# Shaping a Minibinder Against a CheB Methylesterase Domain

A phenylalanine on one of the target's helices marked the heart of this site, an aromatic ring with a positively charged lysine next door. The target was the CheB-type methylesterase domain of protein-glutamate methylesterase/protein-glutamine glutaminase 2 from Carboxydothermus hydrogenoformans. All structures and binding outcomes here were computed rather than measured.

The target sequence: PDTSFKKLILIGVSTGGPKALMEIIPRLPGNLDASVVIIQHMPEKFTASFAARLNNYSELYVKEAEDGESLERGKVLVARGGINLKLERKLGINVVRVRYTPLPRETIYWPSVDVAFRSALTVIEPHRIIAVLLTGMGDDGAQAMVEIKQKGGYTIAESEETAVVWGMPREAIERGGASEILPVYQIADRIVELVR

The starting 85-residue minibinder: GVREVFFDNIMMLVDFDEEEDVWKVFILNEKKVFEIEAESEEEAEELLKYLGKIEEEKLEKALRKIEKLEMPAKEFLELLGKAIQ

The two are predicted to dock like this:
């Protein structure tokens, strides 16, 4: 397993997400020097099948994340629906792993984008984080985008032009949490540029 | 047989519900999950295949009219037929 990668790409999305992700993930090259974690508001029943669909169209290896699974170069992990995902560092080894948790209980959505994105700040240098917040109702992920940007990470919010629901990316933008605002069809190429 | 149909906005799949000991078609439309009980694996697959041939926009509009989320396939098809008209 190749647990060494240059960038960690975090993608948060809700309503309109499956279509948006199909615009981005299949266009990422198989040699991308990054690990990708996707937080899509989606019921537990569907996340494994959705990950498999993304995988069929992608050069990267896409799957639903397993509890305890390590982040790896060229692997795209889709968070399981119905529970929160956090990233954590395994003691004594410079490896980042997925951990599922029902906490915090007060989140409105499972998996919560804020919970996952914030956890990355505890396990990897912020300048190695590229965080992308896409279409969705509400504001999940907006505050984490602000925090990632403030600590030196790079943040991309989907533009109003392409967002199916102009909520989550708007909230991030209004709070000053977006380093860049892009329509969905430009995001894949921009990610590739940022990883180089 | 056919186990999944993914449209742009609607996702559908056939799976066995081990807790209820029954085959189902699961349909995700926006944030609603319909659970349609089938009498057999073959019925679930045939239902999924039928649903997959409906134009997505038409199916999406019909599903919005159906409030009941869990039901037998026969009841679902009756409600769907009325909603599609």
């Amino acid at each position: 397993p190749d647990t060494s990668f240059k960038k960690l790409i975090l993608i948060g999305v809700s309503t309109g997400g499956p279509k948006a992700l199909m615009e981005i993930i299949p266009r990422l090259p198989g040699n991308l020097d990054a690990s990708v974690v996707i937080i899509q508001h989606m019921p537990e029943k569907f996340t494994a099948s959705f990950a498999a669909r993304l995988n069929n169209y992608s050069e990267l290896y896409v799957k639903e994340a397993e509890d305890g699974e390590s982040l790896e170069r060229g692997k795209v992990l889709v968070a399981r629906g119905g529970i929160n995902l956090k990233l954590e560092r395994k003691l004594g080894i410079n490896v980042v792993r997925v951990r599922y948790t029902p906490l915090p209980r007060e989140t409105i959505y499972w998996p919560s984008v804020d919970v996952a994105f914030r956890s990355a700040l505890t396990v990897i240098e912020p300048h190695r984080i590229i965080a992308v917040l896409l279409t969705g109702m509400g504001d999940d992920g907006a505050q984490a985008m602000v925090e990632i940007k403030q600590k030196g990470g790079y943040t991309i919010a989907e533009s109003e032009e392409t967002a199916v629901v102009w909520g989550m990316p708007r909230e991030a933008i209004e709070r000053g949490g977006a380093s860049e605002i892009l329509p969905v069809y430009q995001i894949a190429d921009r990610i590739v540029e940022l990883v180089r | 047989g056919v186990r999944e149909v993914f449209f742009d906005n609607i996702m559908m799949l056939v799976d066995f519900d081990e807790e209820e000991d029954v085959w189902k078609v699961f349909i995700l439309n926006e944030k609603k999950v319909f659970e349609i009980e089938a009498e057999s694996e073959e019925e679930a697959e045939e239902l999924l295949k039928y649903l997959g041939k409906i134009e997505e926009e038409k199916l999406e509009k019909a599903l919005r009219k159906i409030e009941k989320l869990e039901m037998p396939a026969k009841e679902f098809l009756e409600l769907l037929g009325k909603a599609i008209q």

That ring was the target's Phe46, and the binder's strands covered it with Met11, Leu13, Phe26, Leu28 and Val33. Binder Asp15 formed a salt bridge with target Lys45, while binder Phe6 lay farther along the helix. Each design made one change to the best binder so far, called the parent sequence.

## 1. Phe26→Asp

The Phe26→Asp design was predicted to bind far less tightly than the parent sequence. On the third strand, Phe26 had rested against target Lys45 and Phe46. With aspartate, no reliable binding arrangement emerged, probably because a short, charged side chain suited this nonpolar contact poorly.

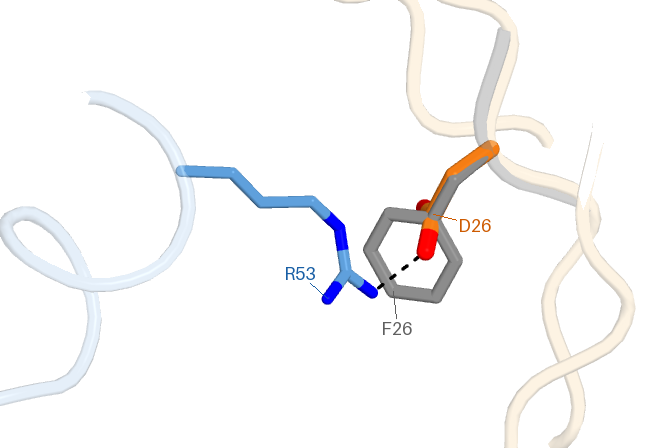
Phe26→Asp, with the old binder overlaid on the new pose, the old side chain gray, the new one orange and target Arg53 blue. Throughout, dashed lines are the polar contacts of just the one model drawn; the text goes by what most predictions agree on, which may be fewer bonds.

## 2. Lys31→Asn

The binder with Lys31→Asn matched the parent sequence in predicted binding and was not kept. This fourth-strand position lost its hydrogen bond to target Tyr109, and binder Val33 left target Pro43. Possibly in compensation, binder Asp8 gained a salt bridge to target Lys19, and binder Met11 reached target Pro18.

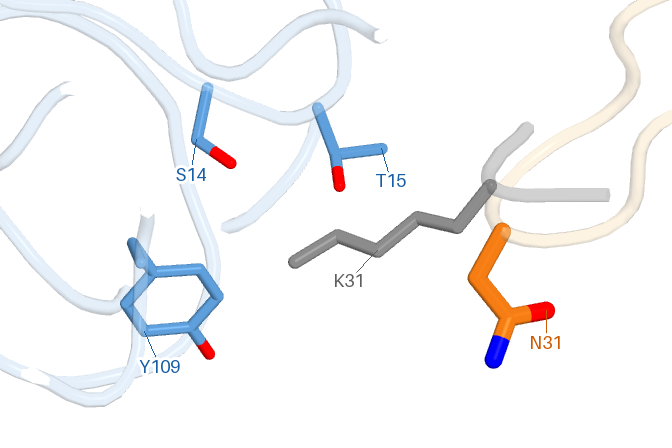
Lys31→Asn with target Ser14, Thr15 and Tyr109.

## 3. Phe26→Tyr

Relative to the parent sequence, Phe26→Tyr made the modelled interaction neither stronger nor weaker. Tyrosine preserved the ring and its packing against target Lys45 and Phe46. Neither the added hydroxyl nor a new hydrogen bond from binder Lys31 to target Ser14 brought an evident benefit, so phenylalanine stayed.

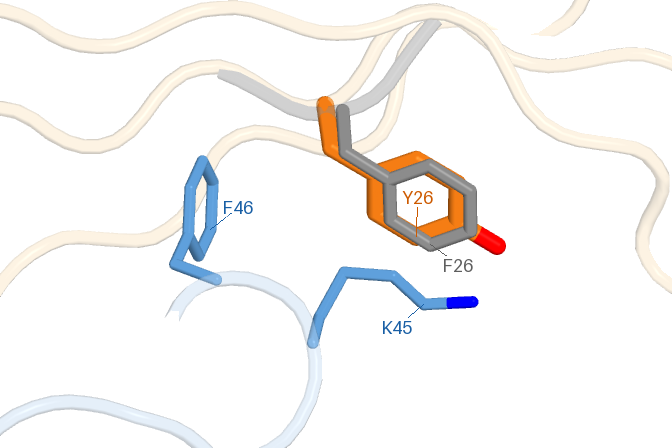
Phe26→Tyr beside target Lys45 and Phe46.

## 4. Phe6→Asp

For Phe6→Asp, the computed binding verdict was strongly unfavorable. The first-strand ring had lain across target Ser49, Phe50 and Arg53, and without it the binder could not be placed with confidence. Any attraction between aspartate and arginine apparently failed to replace that broad packing surface.

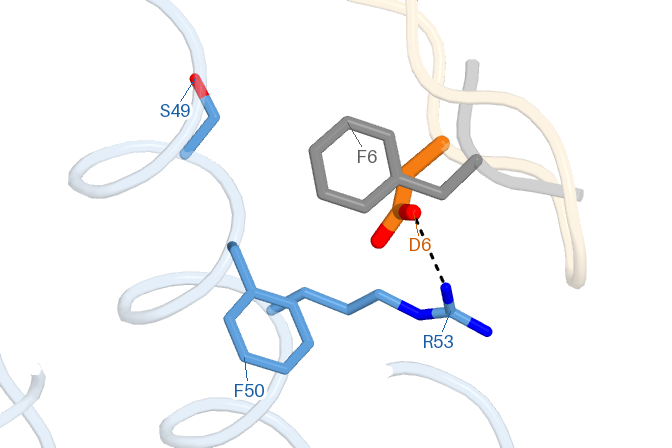
Phe6→Asp with target Ser49, Phe50 and Arg53.

## 5. Glu4→His

The Glu4→His design was expected to bind less tightly than the parent sequence. On the first strand, glutamate had only grazed target Ser49, whereas histidine packed against it and made a hydrogen bond. Binder Asp8 also paired with target Lys19. Binder Val33 lost target Pro43, but these contacts did not clearly explain the decline.

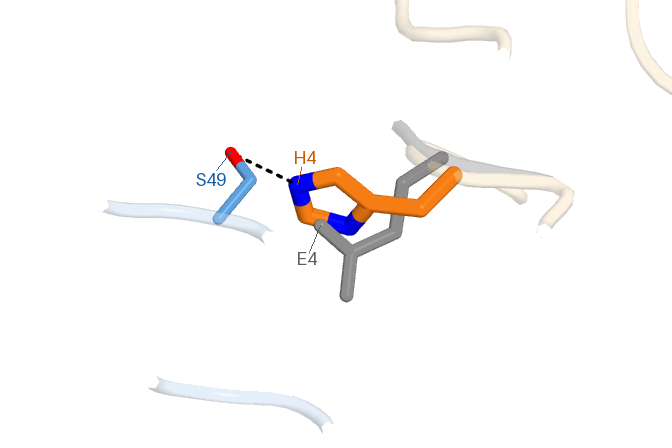
Glu4→His beside target Ser49.

## 6. Lys31→Asp

The binder with Lys31→Asp was predicted to outbind the parent sequence and took its place. The hydrogen bond to target Tyr109 disappeared, and aspartate found no lasting partner. Since uncharged asparagine had been neutral here, the gain may have come from a longer-range attraction between negative charge and a site bearing lysines and arginine.

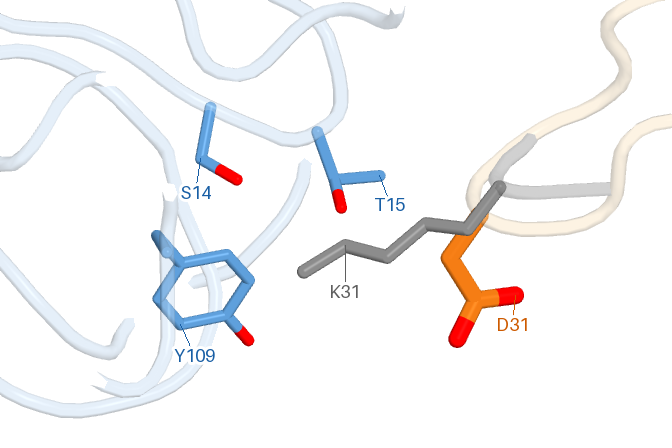
Lys31→Asp with target Ser14, Thr15 and Tyr109.

## 7. Phe26→Asp

Relative to the parent sequence, now carrying Asp31, Phe26→Asp made the predicted interaction far weaker. In this background the ring had packed only against target Lys45, yet replacing it again left the binder's placement uncertain. The nonpolar stem of that lysine may have mattered here more than its charged tip.

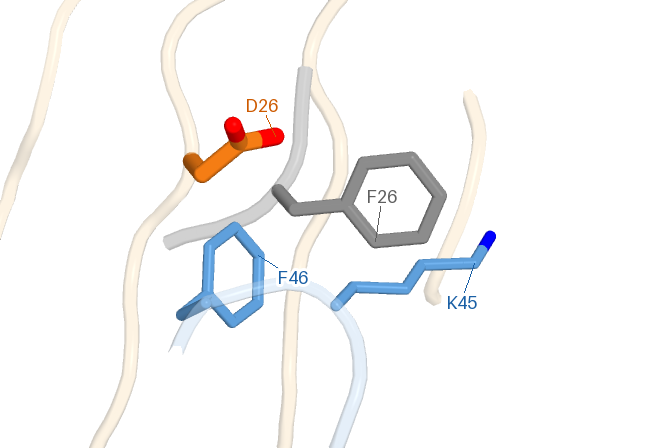
Phe26→Asp with target Lys45 and Phe46.

## 8. Phe26→Tyr

For Phe26→Tyr on the Asp31 background, the computed binding verdict was neutral. Tyrosine touched target Phe46 as well as Lys45, where phenylalanine had met just the lysine. The two rings again seemed interchangeable, and the parent sequence stood.

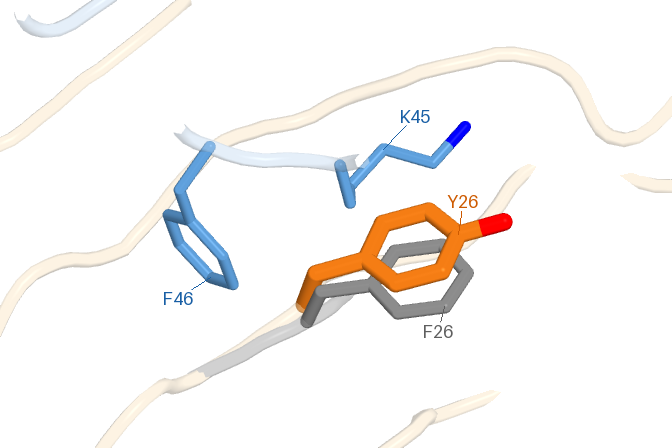
Phe26→Tyr with target Lys45 and Phe46.

## 9. Met11→Val

The Met11→Val design was predicted to hold the target less tightly than the parent sequence. From the second strand, methionine had reached target Met42, Phe46 and Phe50, but valine retained only Phe46. Binder Leu13 also shifted from target Lys45 to Ser49. Valine was probably too short to span this hydrophobic patch.

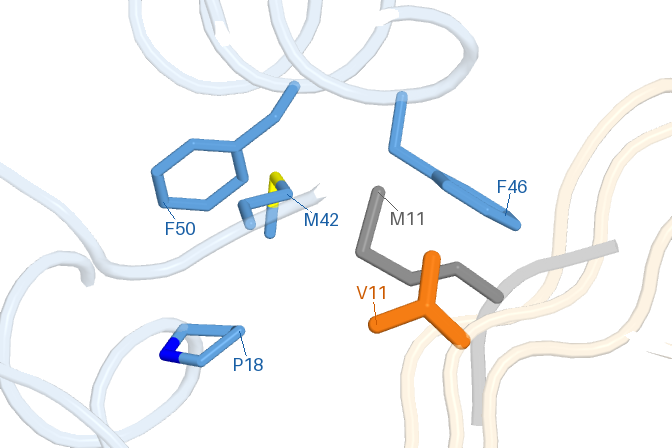
Met11→Val with target Pro18, Met42, Phe46 and Phe50.

## 10. Ile27→Phe

The binder with Ile27→Phe fell far below the parent sequence in predicted binding. This third-strand isoleucine had merely brushed target Phe46, so lost contact hardly explained why no dependable complex emerged. Because neighboring strand residues point in opposite directions, the larger ring may have crowded the binder's own core.

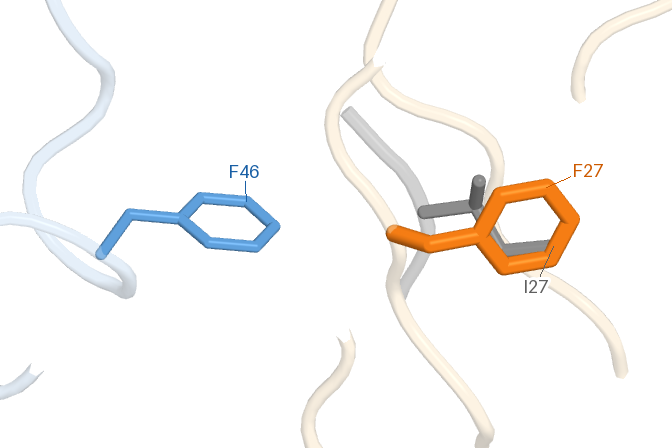
Ile27→Phe with target Phe46.

## 11. Asp8→Phe

Relative to the parent sequence, Asp8→Phe weakened the modelled interaction. The loop aspartate had skimmed target Pro18 and Lys19. Phenylalanine settled against that lysine, and the backbone of binder Phe6 gained a hydrogen bond to target Arg53. However, binder Leu13 and Val33 lost target Lys45 and Pro43, respectively, suggesting that the loop's gain came at the strands' expense.

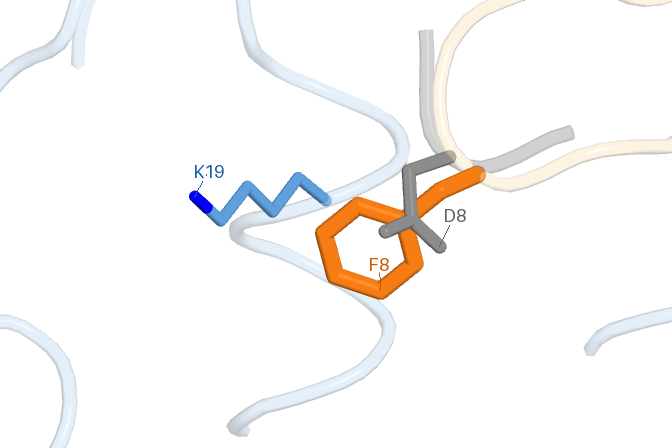
Asp8→Phe beside target Lys19.

## 12. Met11→Trp

For Met11→Trp, the predicted binding verdict was unfavorable. Tryptophan kept target Met42 and Phe46 but traded Phe50 for Pro18, while binder Val33 lost target Pro43. Both valine and tryptophan had now missed target Phe50, which suggested that methionine's slender, flexible reach mattered more than bulk.

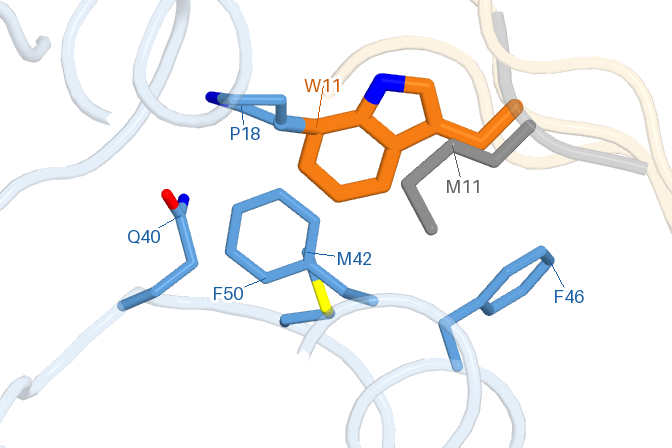
Met11→Trp with target Pro18, Gln40, Met42, Phe46 and Phe50.

## 13. Asn29→His

The Asn29→His design was expected to bind slightly more tightly than the parent sequence, and the change was carried forward with Asp31. Neither side chain at this third-strand position touched the target consistently, so the contacts left the small gain unexplained.

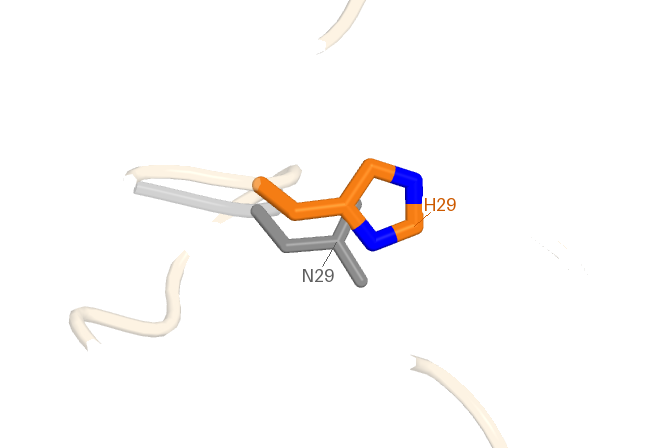
Asn29→His, with no target residue near enough to draw.

## 14. Asp8→Glu

The binder with Asp8→Glu was on a par with the parent sequence in computed binding, and aspartate stayed. The longer glutamate turned a glancing contact with target Lys19 into packing and a salt bridge. Such a pair on a loop may barely repay the cost of displacing water and restraining flexible side chains.

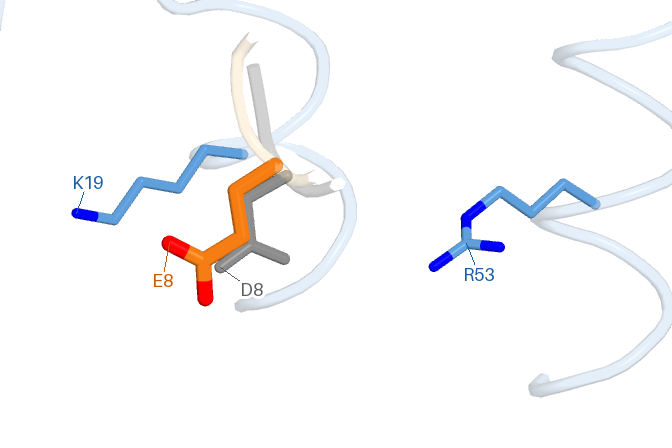
Asp8→Glu with target Lys19 and Arg53.

## 15. Phe6→Asp

Relative to the parent sequence carrying His29 and Asp31, Phe6→Asp made the predicted interaction weaker. Packing on target Ser49, Phe50 and Arg53 gave way to a salt bridge with Arg53 and a hydrogen bond to target Tyr57. The same arginine engaged binder Asp8 and the backbone of binder Phe7, but came close to the like-charged binder Arg3. This polar network seemed a poor substitute for the ring.

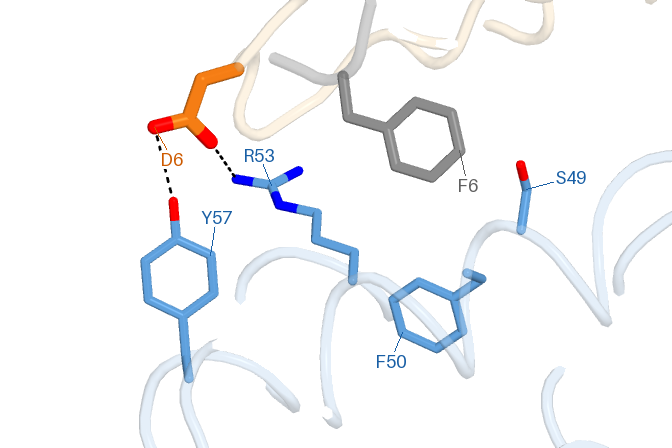
Phe6→Asp with target Ser49, Phe50, Arg53 and Tyr57.

## 16. Phe26→Glu

For Phe26→Glu, the modelled binding verdict was sharply unfavorable. Glutamate still lay against target Lys45 and added a salt bridge to it, while binder Glu30 met target Thr15. But position 26 lost target Phe46. Together with the aspartate results, this suggested that charge pairing could not replace nonpolar surface here.

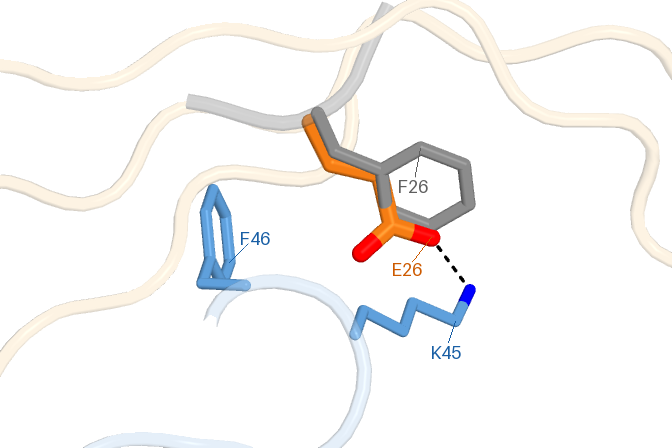
Phe26→Glu with target Lys45 and Phe46.

## 17. Phe26→Leu

The Phe26→Leu design was predicted to bind more tightly and became the new parent sequence. Like phenylalanine, leucine nestled against target Lys45 and Phe46, so the gain came with no new partner. The position apparently needed nonpolar surface but no ring, and the smaller, branched side chain may have fitted more comfortably.

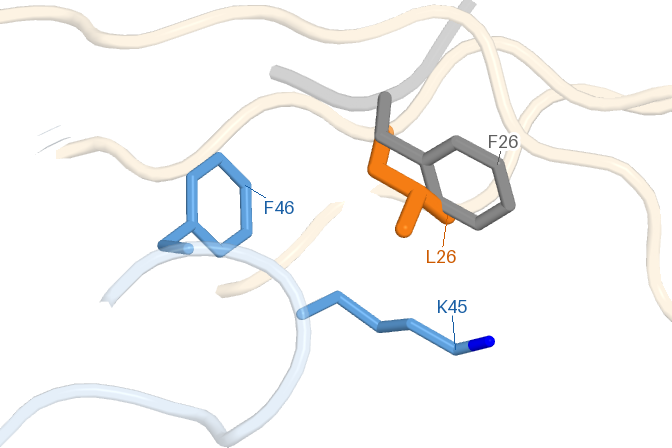
Phe26→Leu beside target Lys45 and Phe46.

## 18. Asp15→Trp

The binder with Asp15→Trp was predicted to underperform the parent sequence by a wide margin. On the second strand, tryptophan still touched target Lys45 but could not preserve aspartate's salt bridge. Binder Glu35 paired with that lysine instead, binder Val33 met target Phe46, and binder Glu4 lost its hydrogen bond to target Ser49. Lost charge, added bulk or both could have been responsible.

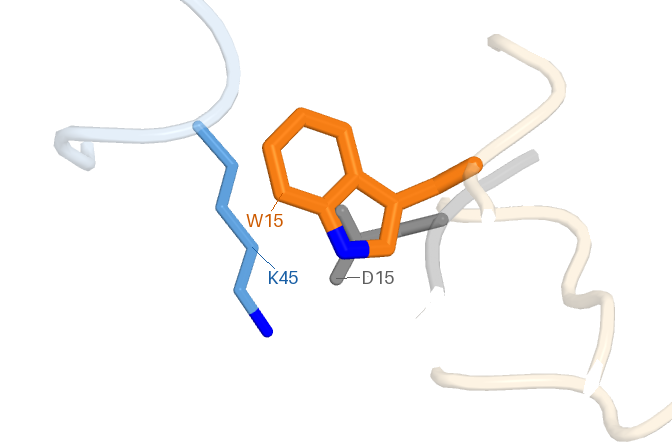
Asp15→Trp beside target Lys45.

## The final design and what the target favored

The best design carried Phe26→Leu/Asn29→His/Lys31→Asp. Its predicted binding was far better than that of the starting binder, although confidence in the modelled interface was moderate.

The final sequence: GVREVFFDNIMMLVDFDEEEDVWKVLILHEDKVFEIEAESEEEAEELLKYLGKIEEEKLEKALRKIEKLEMPAKEFLELLGKAIQ

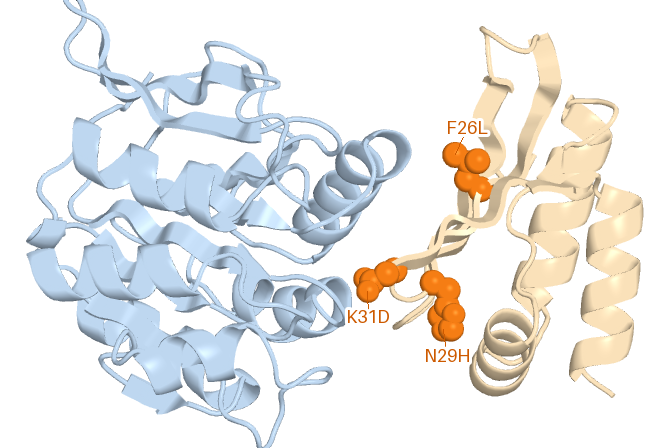
The final complex, with the target pale blue, the binder pale orange and the side chains from Phe26→Leu/Asn29→His/Lys31→Asp as orange spheres.

The predictions favored a hydrophobic sheet face around target Phe46, supplied by binder Met11, Leu13, Leu26 and Leu28. Position 11 did best with a long, flexible side chain that also reached target Met42 and Phe50. Position 26 preferred leucine and tolerated aromatic rings, while position 6 favored its phenylalanine against target Ser49, Phe50 and Arg53. The leucines at 13 and 28 were never varied.

Around that core, the predictions favored small acidic side chains: binder Asp15 paired with target Lys45, and binder Asp31, which hydrogen-bonded to target Thr15 in the final model. They also preferred glutamate to histidine at binder position 4, and slightly preferred histidine to asparagine at 29.

They argued against acids at binder positions 6 and 26, valine or tryptophan at 11, and bulky aromatics at 8, 15 and 27. Salt bridges gained at the cost of hydrophobic packing left predicted binding weaker.